# Design review: a nanobody against an Actinomycetes helix-turn-helix transcriptional regulator

Target sequence: MADEEAPWTVVEVARRLGVTEATVRSYRWRGVLPPASYIGRTPVWDPSIIEEWIRSRPGRGAGGGPKRRG

Starting nanobody: QVQLQESGGGLVQAGGSLRLSCTTSGLTSSFYLVSWFRQAPGEEREFVGAIDLRTGDTDYADSVKGRFTISRDNAKNTFYLQMNSLKTEDTAVYYCAAIERGRGGYSGNIHYWGQGTQVTVSS

A model of the two together, with the target as the first chain:
Amino acid sequence: MADEEAPWTVVEVARRLGVTEATVRSYRWRGVLPPASYIGRTPVWDPSIIEEWIRSRPGRGAGGGPKRRG
Amino acid sequence: QVQLQESGGGLVQAGGSLRLSCTTSGLTSSFYLVSWFRQAPGEEREFVGAIDLRTGDTDYADSVKGRFTISRDNAKNTFYLQMNSLKTEDTAVYYCAAIERGRGGYSGNIHYWGQGTQVTVSS
């Protein structure tokens, strides 16, 4: 079930995006990524939210995102 | 209706310190970050640092790490950027921003900006 998929940490997000963990942390702190939820003090993301974000970000098939410039 | 107003900028000698303030109103629970950016003439806006509104955790750009510190005063709805050991390269207009999560269940966070405050570091 999609709702039962384990949440992603920075590691899983980095792997999904094909970037370093440092880049994911940069996206988080610059307000580019969707807001994290937390398990204890560890930031986590719902995989479906990350997938939707990927589809909407600049330069991919969605045609735009918050930082797209034409 | 969120409002942000920066203050505390000015002229300072290299090696000196300044504290910037960002006074806020209208930060609802949908806001999750407050951040500082800066822009020097002819350059793109550069990330400086941010504070997570839910945890109080902070992070900084490598260029300012160890010299700049973000803090907040909840009673005054004010965020501070303490800038120490200033260099001429720190000369810029400094902006605070509040980041609201996007609506509709997809990403698209909204950045709200203050008007900026000039910091000039002379040698």

The site runs from a target helix carrying Arg28, Trp29 and Arg30, through the Gly31–Ala36 loop, to Tyr38 on a strand and nearby Arg41. Another target helix adds Ile49, Glu52, Trp53 and Ser56. The binder's CDR1, CDR2 and framework Phe47 gather around target Trp29, while CDR3 follows the loop and reaches target Glu52.

Numbering is sequential along each chain, not by an antibody scheme. All structures and changes in binding come from a prediction model, not from measurement.

## Round 1: Y32F

Binder Tyr32, in CDR1, rests on target Pro35 and hydrogen-bonds to the backbone of target Leu33. Phenylalanine comes out ahead in the prediction and is carried forward. The ring still meets Pro35 without the bond, suggesting that the hydroxyl does not repay the cost of leaving water.

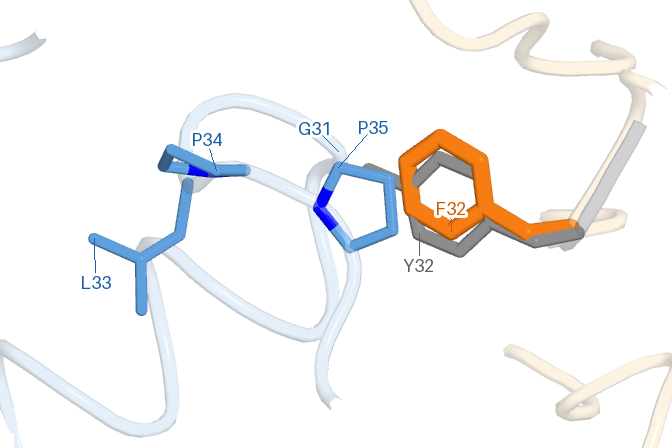
Y32F beside target Leu33 and Pro35, with the old side chain gray, the new one orange and target residues blue. Each close-up shows one of several predicted models, with close polar atoms joined by dashes; the text counts only contacts that most of the models share.

## Round 2: T58L

In CDR2, binder Thr58 only grazes target Trp29. Predicted affinity falls sharply with leucine, and the model cannot place the binder reliably. So slight a contact does not explain so large a loss.

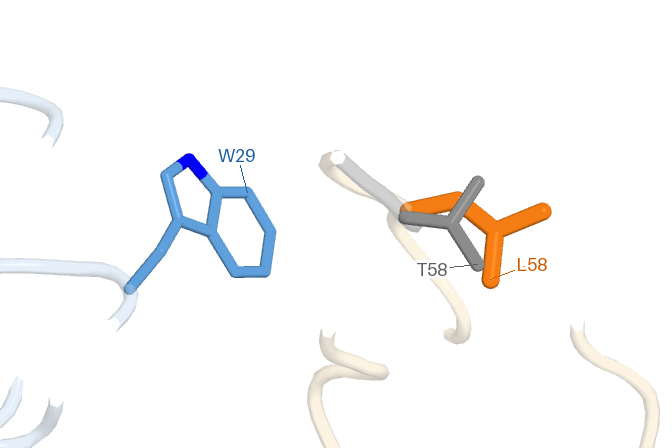
T58L near target Trp29, overlaid on the earlier pose.

## Round 3: D52N and R101Y

Binder Asp52 (CDR2) forms a salt bridge with target Arg28, touches Trp29 and hydrogen-bonds to Tyr38. Binder Arg101 (CDR3) lies against target Pro35. The pair comes out behind the best design so far in the prediction.

Asn52 keeps everything but the salt bridge, and Tyr101 adds target Pro34. The pose shifts, parting binder Arg54 from target Tyr38 and binder Tyr106 from target Glu52. The lost charge pair is a plausible cause, though neither edit is isolated.

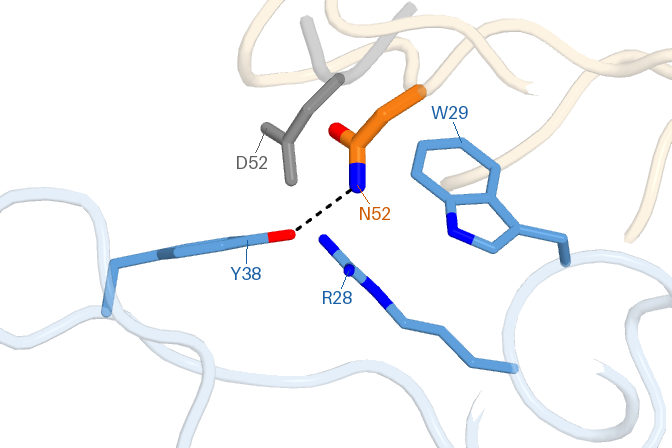
D52N with target Arg28, Trp29 and Tyr38.

## Round 4: D59Y and Y106V

Binder Asp59 (CDR2) leans on target Trp29 and hydrogen-bonds to it, while binder Tyr106 (CDR3) meets target Glu52. Predicted affinity falls steeply, and no dependable pose emerges. Added bulk beside the tryptophan or the missing CDR3 ring could be responsible.

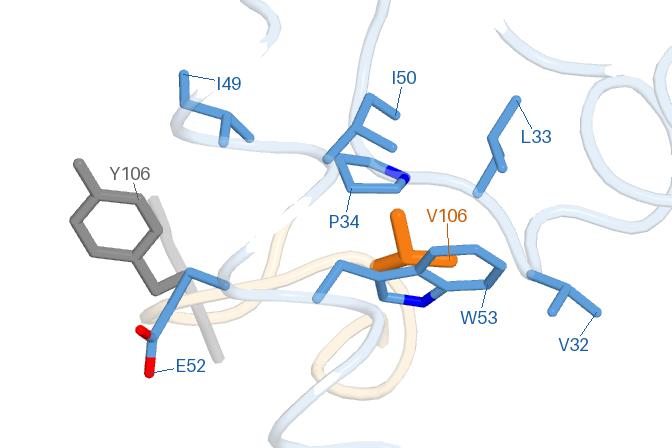
Y106V near target Ile49, Glu52 and Trp53, overlaid on the earlier pose.

## Round 5: S35F and Y106F

Binder Ser35 (CDR1) hydrogen-bonds to the backbone of target Trp29, and binder Tyr106 touches target Glu52. This variant comes out far behind in the prediction, with its placement uncertain. Replacing a small hydrogen-bonding residue with a ring seems more disruptive than removing tyrosine's hydroxyl, but the effects cannot be separated.

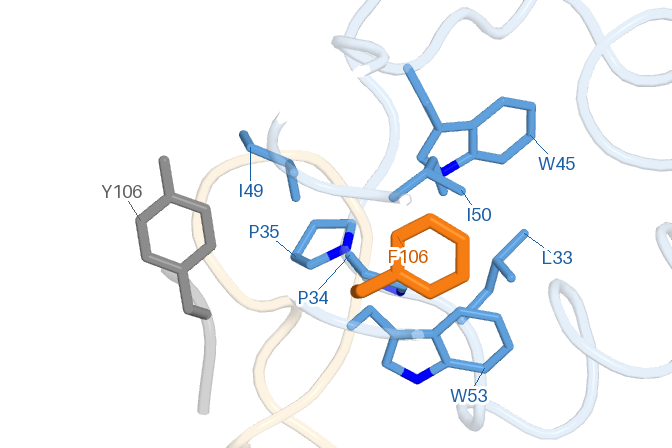
Y106F near target Pro34, Ile49 and Trp53, overlaid on the earlier pose.

## Round 6: D59Y and N109L

Binder Asp59 contacts target Trp29, and binder Asn109 (CDR3) hydrogen-bonds to the target backbone at Gly31 and Leu33. Changing both brings a large fall in predicted affinity and no trustworthy pose. Leucine's side chain cannot make those bonds, and tyrosine may crowd Trp29.

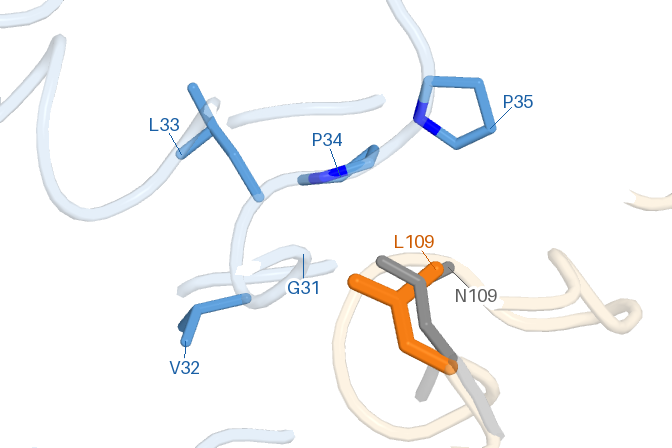
N109L along target Gly31 to Pro35, overlaid on the earlier pose.

## Round 7: D59Y

Binder Asp59, with its packing and hydrogen bond to target Trp29, now changes alone. Tyrosine comes out far behind in the prediction, without a settled pose. The ring probably lacks room beside the tryptophan. This edit could account for rounds 4 and 6 by itself, so they say little about Y106V or N109L.

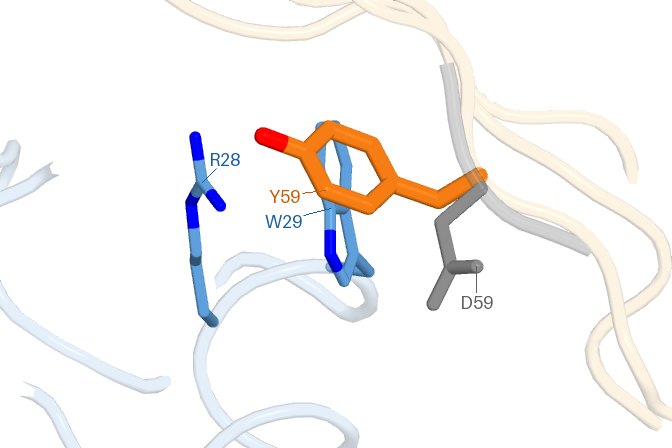
D59Y beside target Arg28 and Trp29, overlaid on the earlier pose.

## Round 8: I99L

Binder Ile99, in CDR3, sits against target Gly31. With leucine, predicted affinity falls a long way. Leu99 still touches the glycine, but binder His111 no longer packs against it. Glycine leaves its backbone open to close approach, so moving a side-chain branch may upset a snug fit.

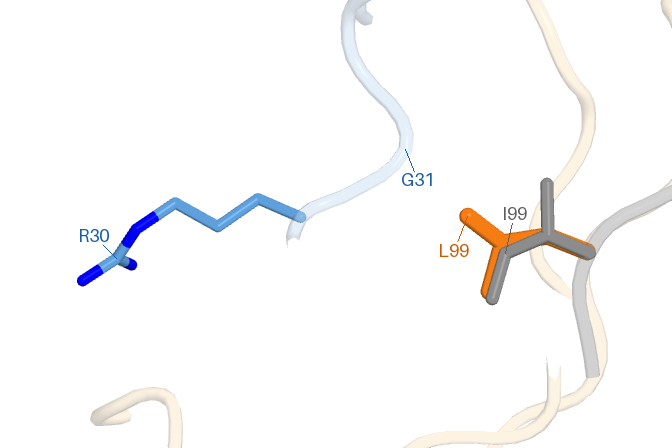
I99L with target Arg30 and Gly31.

## Round 9: D57E and I99T

Binder Asp57 (CDR2) makes a salt bridge with target Arg41, and binder Ile99 covers target Gly31. The prediction puts this pair far behind and gives no reliable pose. Glutamate keeps the charge but may reach too far, while threonine offers less nonpolar surface. Either could matter.

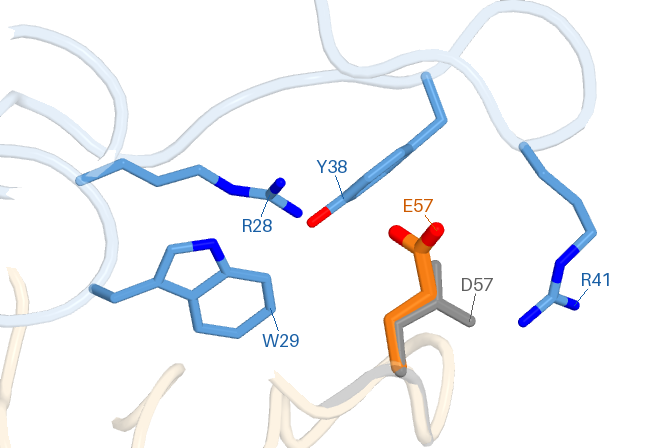
D57E near target Tyr38 and Arg41, overlaid on the earlier pose.

## Round 10: A50L

Binder Ala50, in CDR2, lies against target Trp29. Predicted affinity falls heavily, and the binder's position becomes uncertain. Alanine probably leaves a space for the tryptophan that leucine would fill.

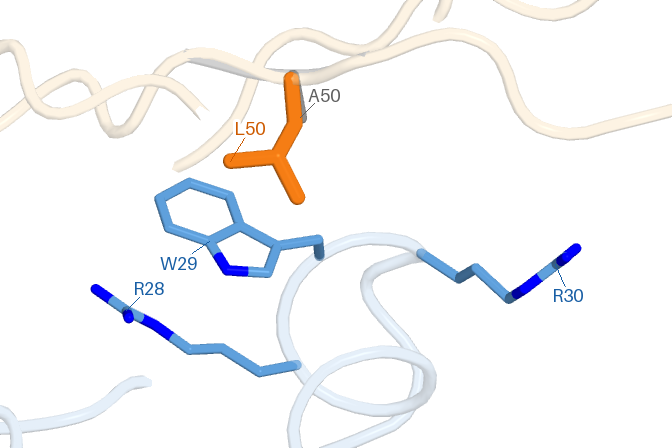
A50L beside target Arg28, Trp29 and Arg30, overlaid on the earlier pose.

## Round 11: L33K and A50Y

Binder Leu33 (CDR1) and Ala50 both touch target Trp29. The variant comes out far behind in the prediction, lacking a convincing pose. Crowding at position 50 would agree with round 10, although burying a lysine could also be costly.

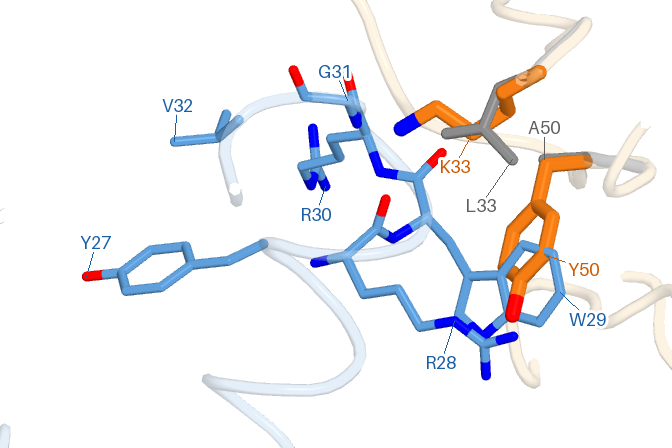
L33K and A50Y near target Tyr27 to Val32, overlaid on the earlier pose.

## Round 12: T58S and N109P

Binder Thr58 skims target Trp29, while binder Asn109 bonds to the backbone of target Gly31 and Leu33. Predicted affinity rises, and both edits join Y32F in the best design so far.

Ser58 remains a marginal contact. Pro109 trades the hydrogen bonds for packing across target Gly31, Val32 and Leu33, and binder Asp59 loses its bond to target Trp29. Proline may suit this nonpolar stretch and stiffen CDR3, but this round cannot divide the credit.

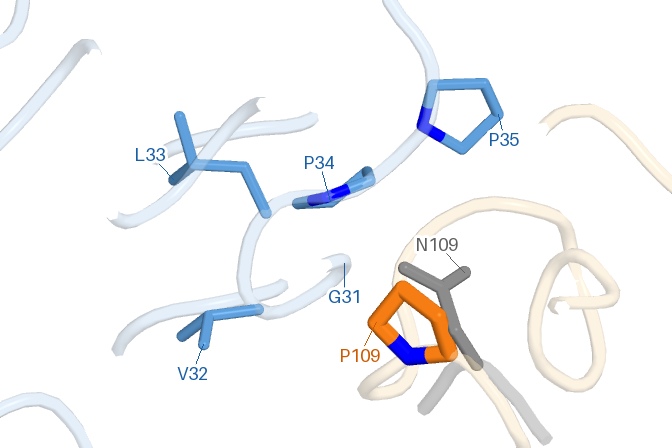
N109P along target Gly31 to Pro35.

## Round 13: P109S

Binder Pro109 spans target Gly31, Val32 and Leu33. Serine comes out behind in the prediction. It bonds to the Gly31 backbone, but binder His111 loses its own bond there, and binder Tyr106 loses contact with target Ile49. Proline's packing and shape appear worth more than the new hydrogen bond.

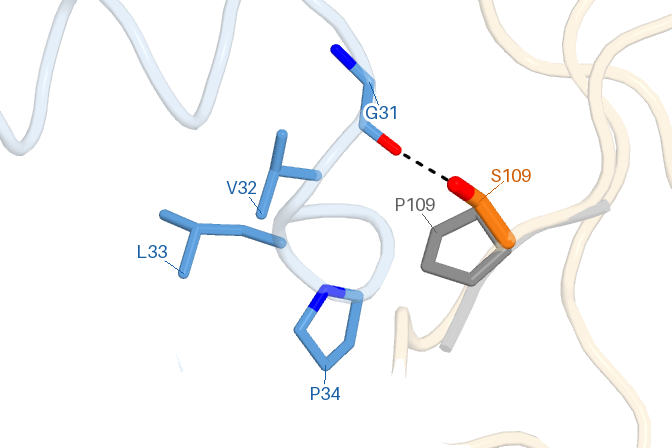
P109S beside target Gly31 to Pro34.

## Round 14: D59I and Y106R

Binder Asp59 rests on target Trp29, and binder Tyr106 on target Ile49 and Glu52. Together the edits make predicted affinity fall sharply. Ile59 still meets Trp29, whereas Arg106 merely brushes target Ser56. Losing the ring's hold on the helix is a likely cause, though removing the charge at position 59 may contribute.

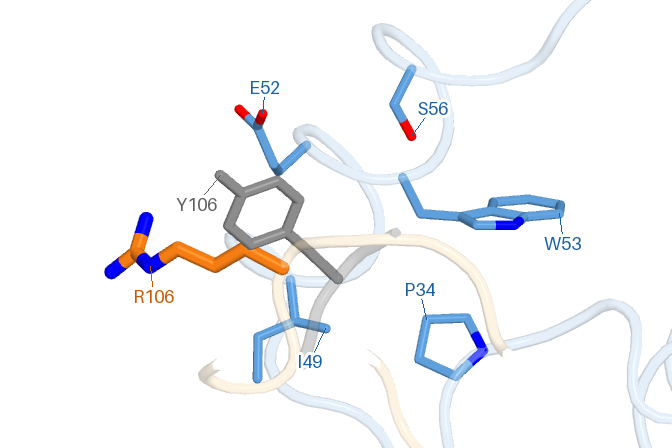
Y106R with target Ile49, Glu52 and Ser56.

## Round 15: F32Y and P109N

Binder Phe32, on target Pro35, and binder Pro109, on target Gly31 to Leu33, return to their starting identities. The result is far behind in the prediction. Their original bonds to the target backbone reappear, but binder Arg54 loses its bond to target Ala36, and binder Tyr106 leaves target Ile49. These positions seem to favor nonpolar packing, consistent with rounds 1 and 13.

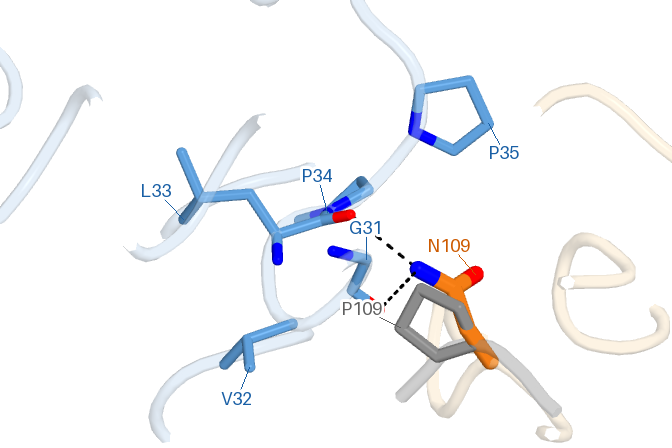
P109N along target Gly31 to Pro35.

## Round 16: P109T

Threonine replaces binder Pro109 over target Gly31, Val32 and Leu33. Predicted affinity falls. Thr109 touches only Gly31, bonding to its backbone, and binder Tyr106 again loses target Ile49. That loss recurs with serine, asparagine and threonine, hinting that proline helps position the rest of CDR3.

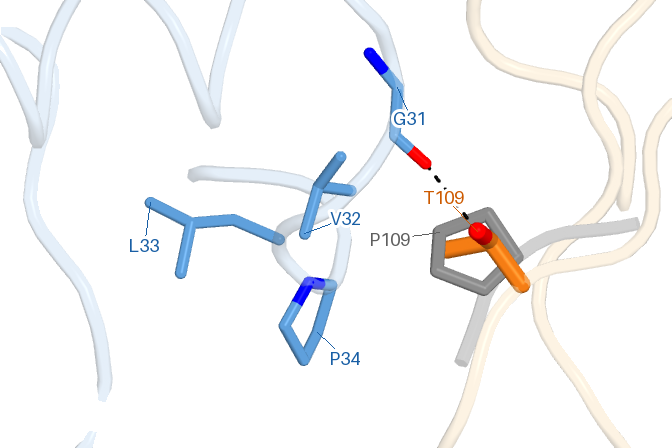
P109T beside target Gly31 to Pro34.

## Round 17: F32N and Y106N

Two binder rings become asparagine: Phe32, against target Pro35, and Tyr106, against target Ile49 and Glu52. The pair comes out far behind in the prediction.

Asn32 keeps Pro35 and bonds to the backbone of target Ala36, while binder Arg54 loses its bond there. Asn106 scarcely reaches Glu52, and binder Pro109 slips off target Gly31. Reduced aromatic packing probably matters, though each edit's share is unknown.

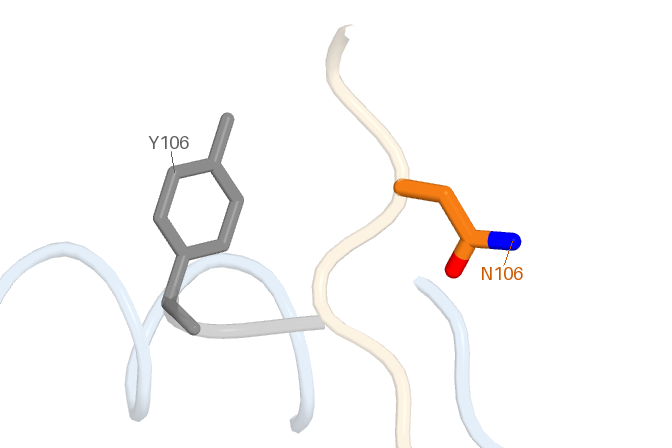
Y106N, with the old binder overlaid on the new pose and no target residue close enough to draw.

## Round 18: D52S and R54E

Binder Asp52 engages target Arg28, Trp29 and Tyr38. Its CDR2 neighbor Arg54 bonds to the backbone of target Ala36 and lies against Tyr38. Predicted affinity falls when both change. Ser52 retains only Trp29 and Glu54 only Tyr38, while binder Tyr106 loses target Ile49. As in round 3, the missing salt bridge is a suspect, here alongside lost hydrogen bonds.

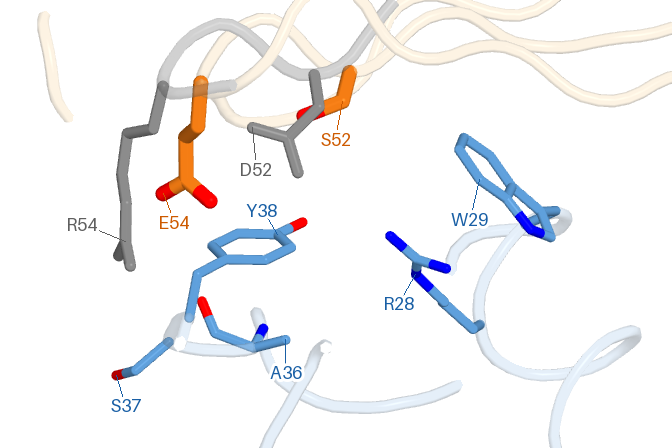
D52S and R54E with target Arg28, Trp29, Ala36 and Tyr38.

## Round 19: T55I and G108P

Binder Thr55 (CDR2) contacts target Tyr38, and binder Gly108 (CDR3) lightly touches target Trp53 and Ser56. This pair comes out ahead in the prediction, and both edits are kept.

Ile55 stays on Tyr38 and adds a backbone hydrogen bond with target Arg41. Pro108 settles against Ser56, and binder Phe32 gains target Pro34. Isoleucine may better suit the aromatic surface and proline may steady CDR3, but neither is tested alone.

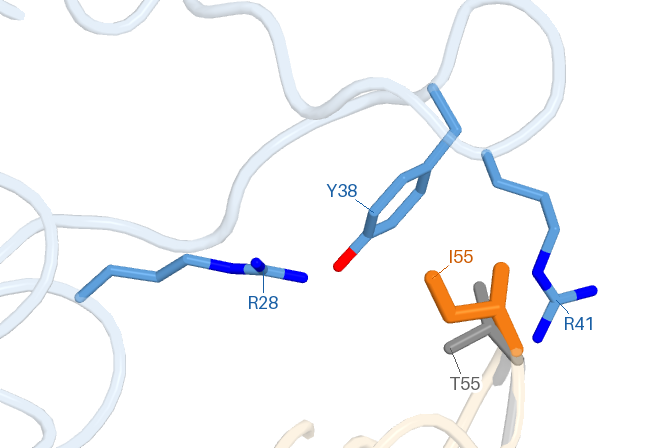
T55I with target Arg28, Tyr38 and Arg41.

## The resulting design

The best design overall carries Y32F, T55I, T58S, G108P and N109P. It comes out far ahead of the start in the prediction, with a confidently modelled interface.

Final sequence: QVQLQESGGGLVQAGGSLRLSCTTSGLTSSFFLVSWFRQAPGEEREFVGAIDLRIGDSDYADSVKGRFTISRDNAKNTFYLQMNSLKTEDTAVYYCAAIERGRGGYSPPIHYWGQGTQVTVSS

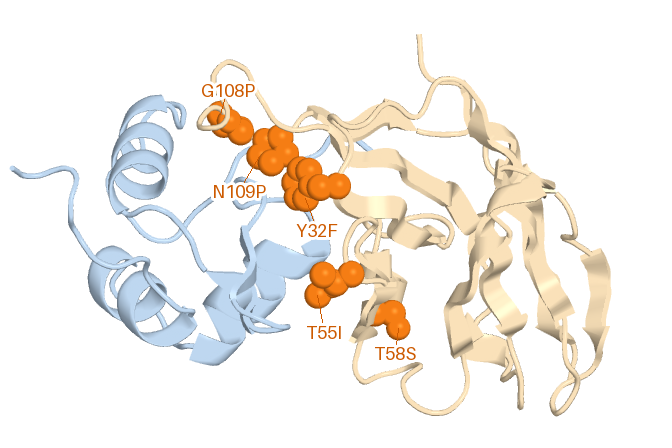
The final complex, with the target pale blue, the binder pale orange and side chains that differ from the start as orange spheres.

## What this target wants

The predictions favor a close-fitting cradle for target Trp29, built from binder Leu33, Phe47, Ala50, Asp52 and Asp59, with position 50 kept small. Beside it, the favored design pairs binder Asp52 and Asp57 with target Arg28 and Arg41, and sets binder Arg54 and Ile55 against target Tyr38. Evidence for those four binder positions comes only from paired edits.

Along the target's Gly31–Pro35 stretch, the predictions prefer nonpolar rings, binder Phe32 and Pro109, to side chains that hydrogen-bond to the backbone. They also prefer isoleucine at binder position 99. On the target's Ile49–Ser56 helix, they favor designs with binder Tyr106 and Pro108, again on paired evidence.

The clearest changes to avoid are added bulk at binder positions 50, 58 and 59, leucine at 99, and small polar residues at 109, each of which lowers predicted affinity on its own.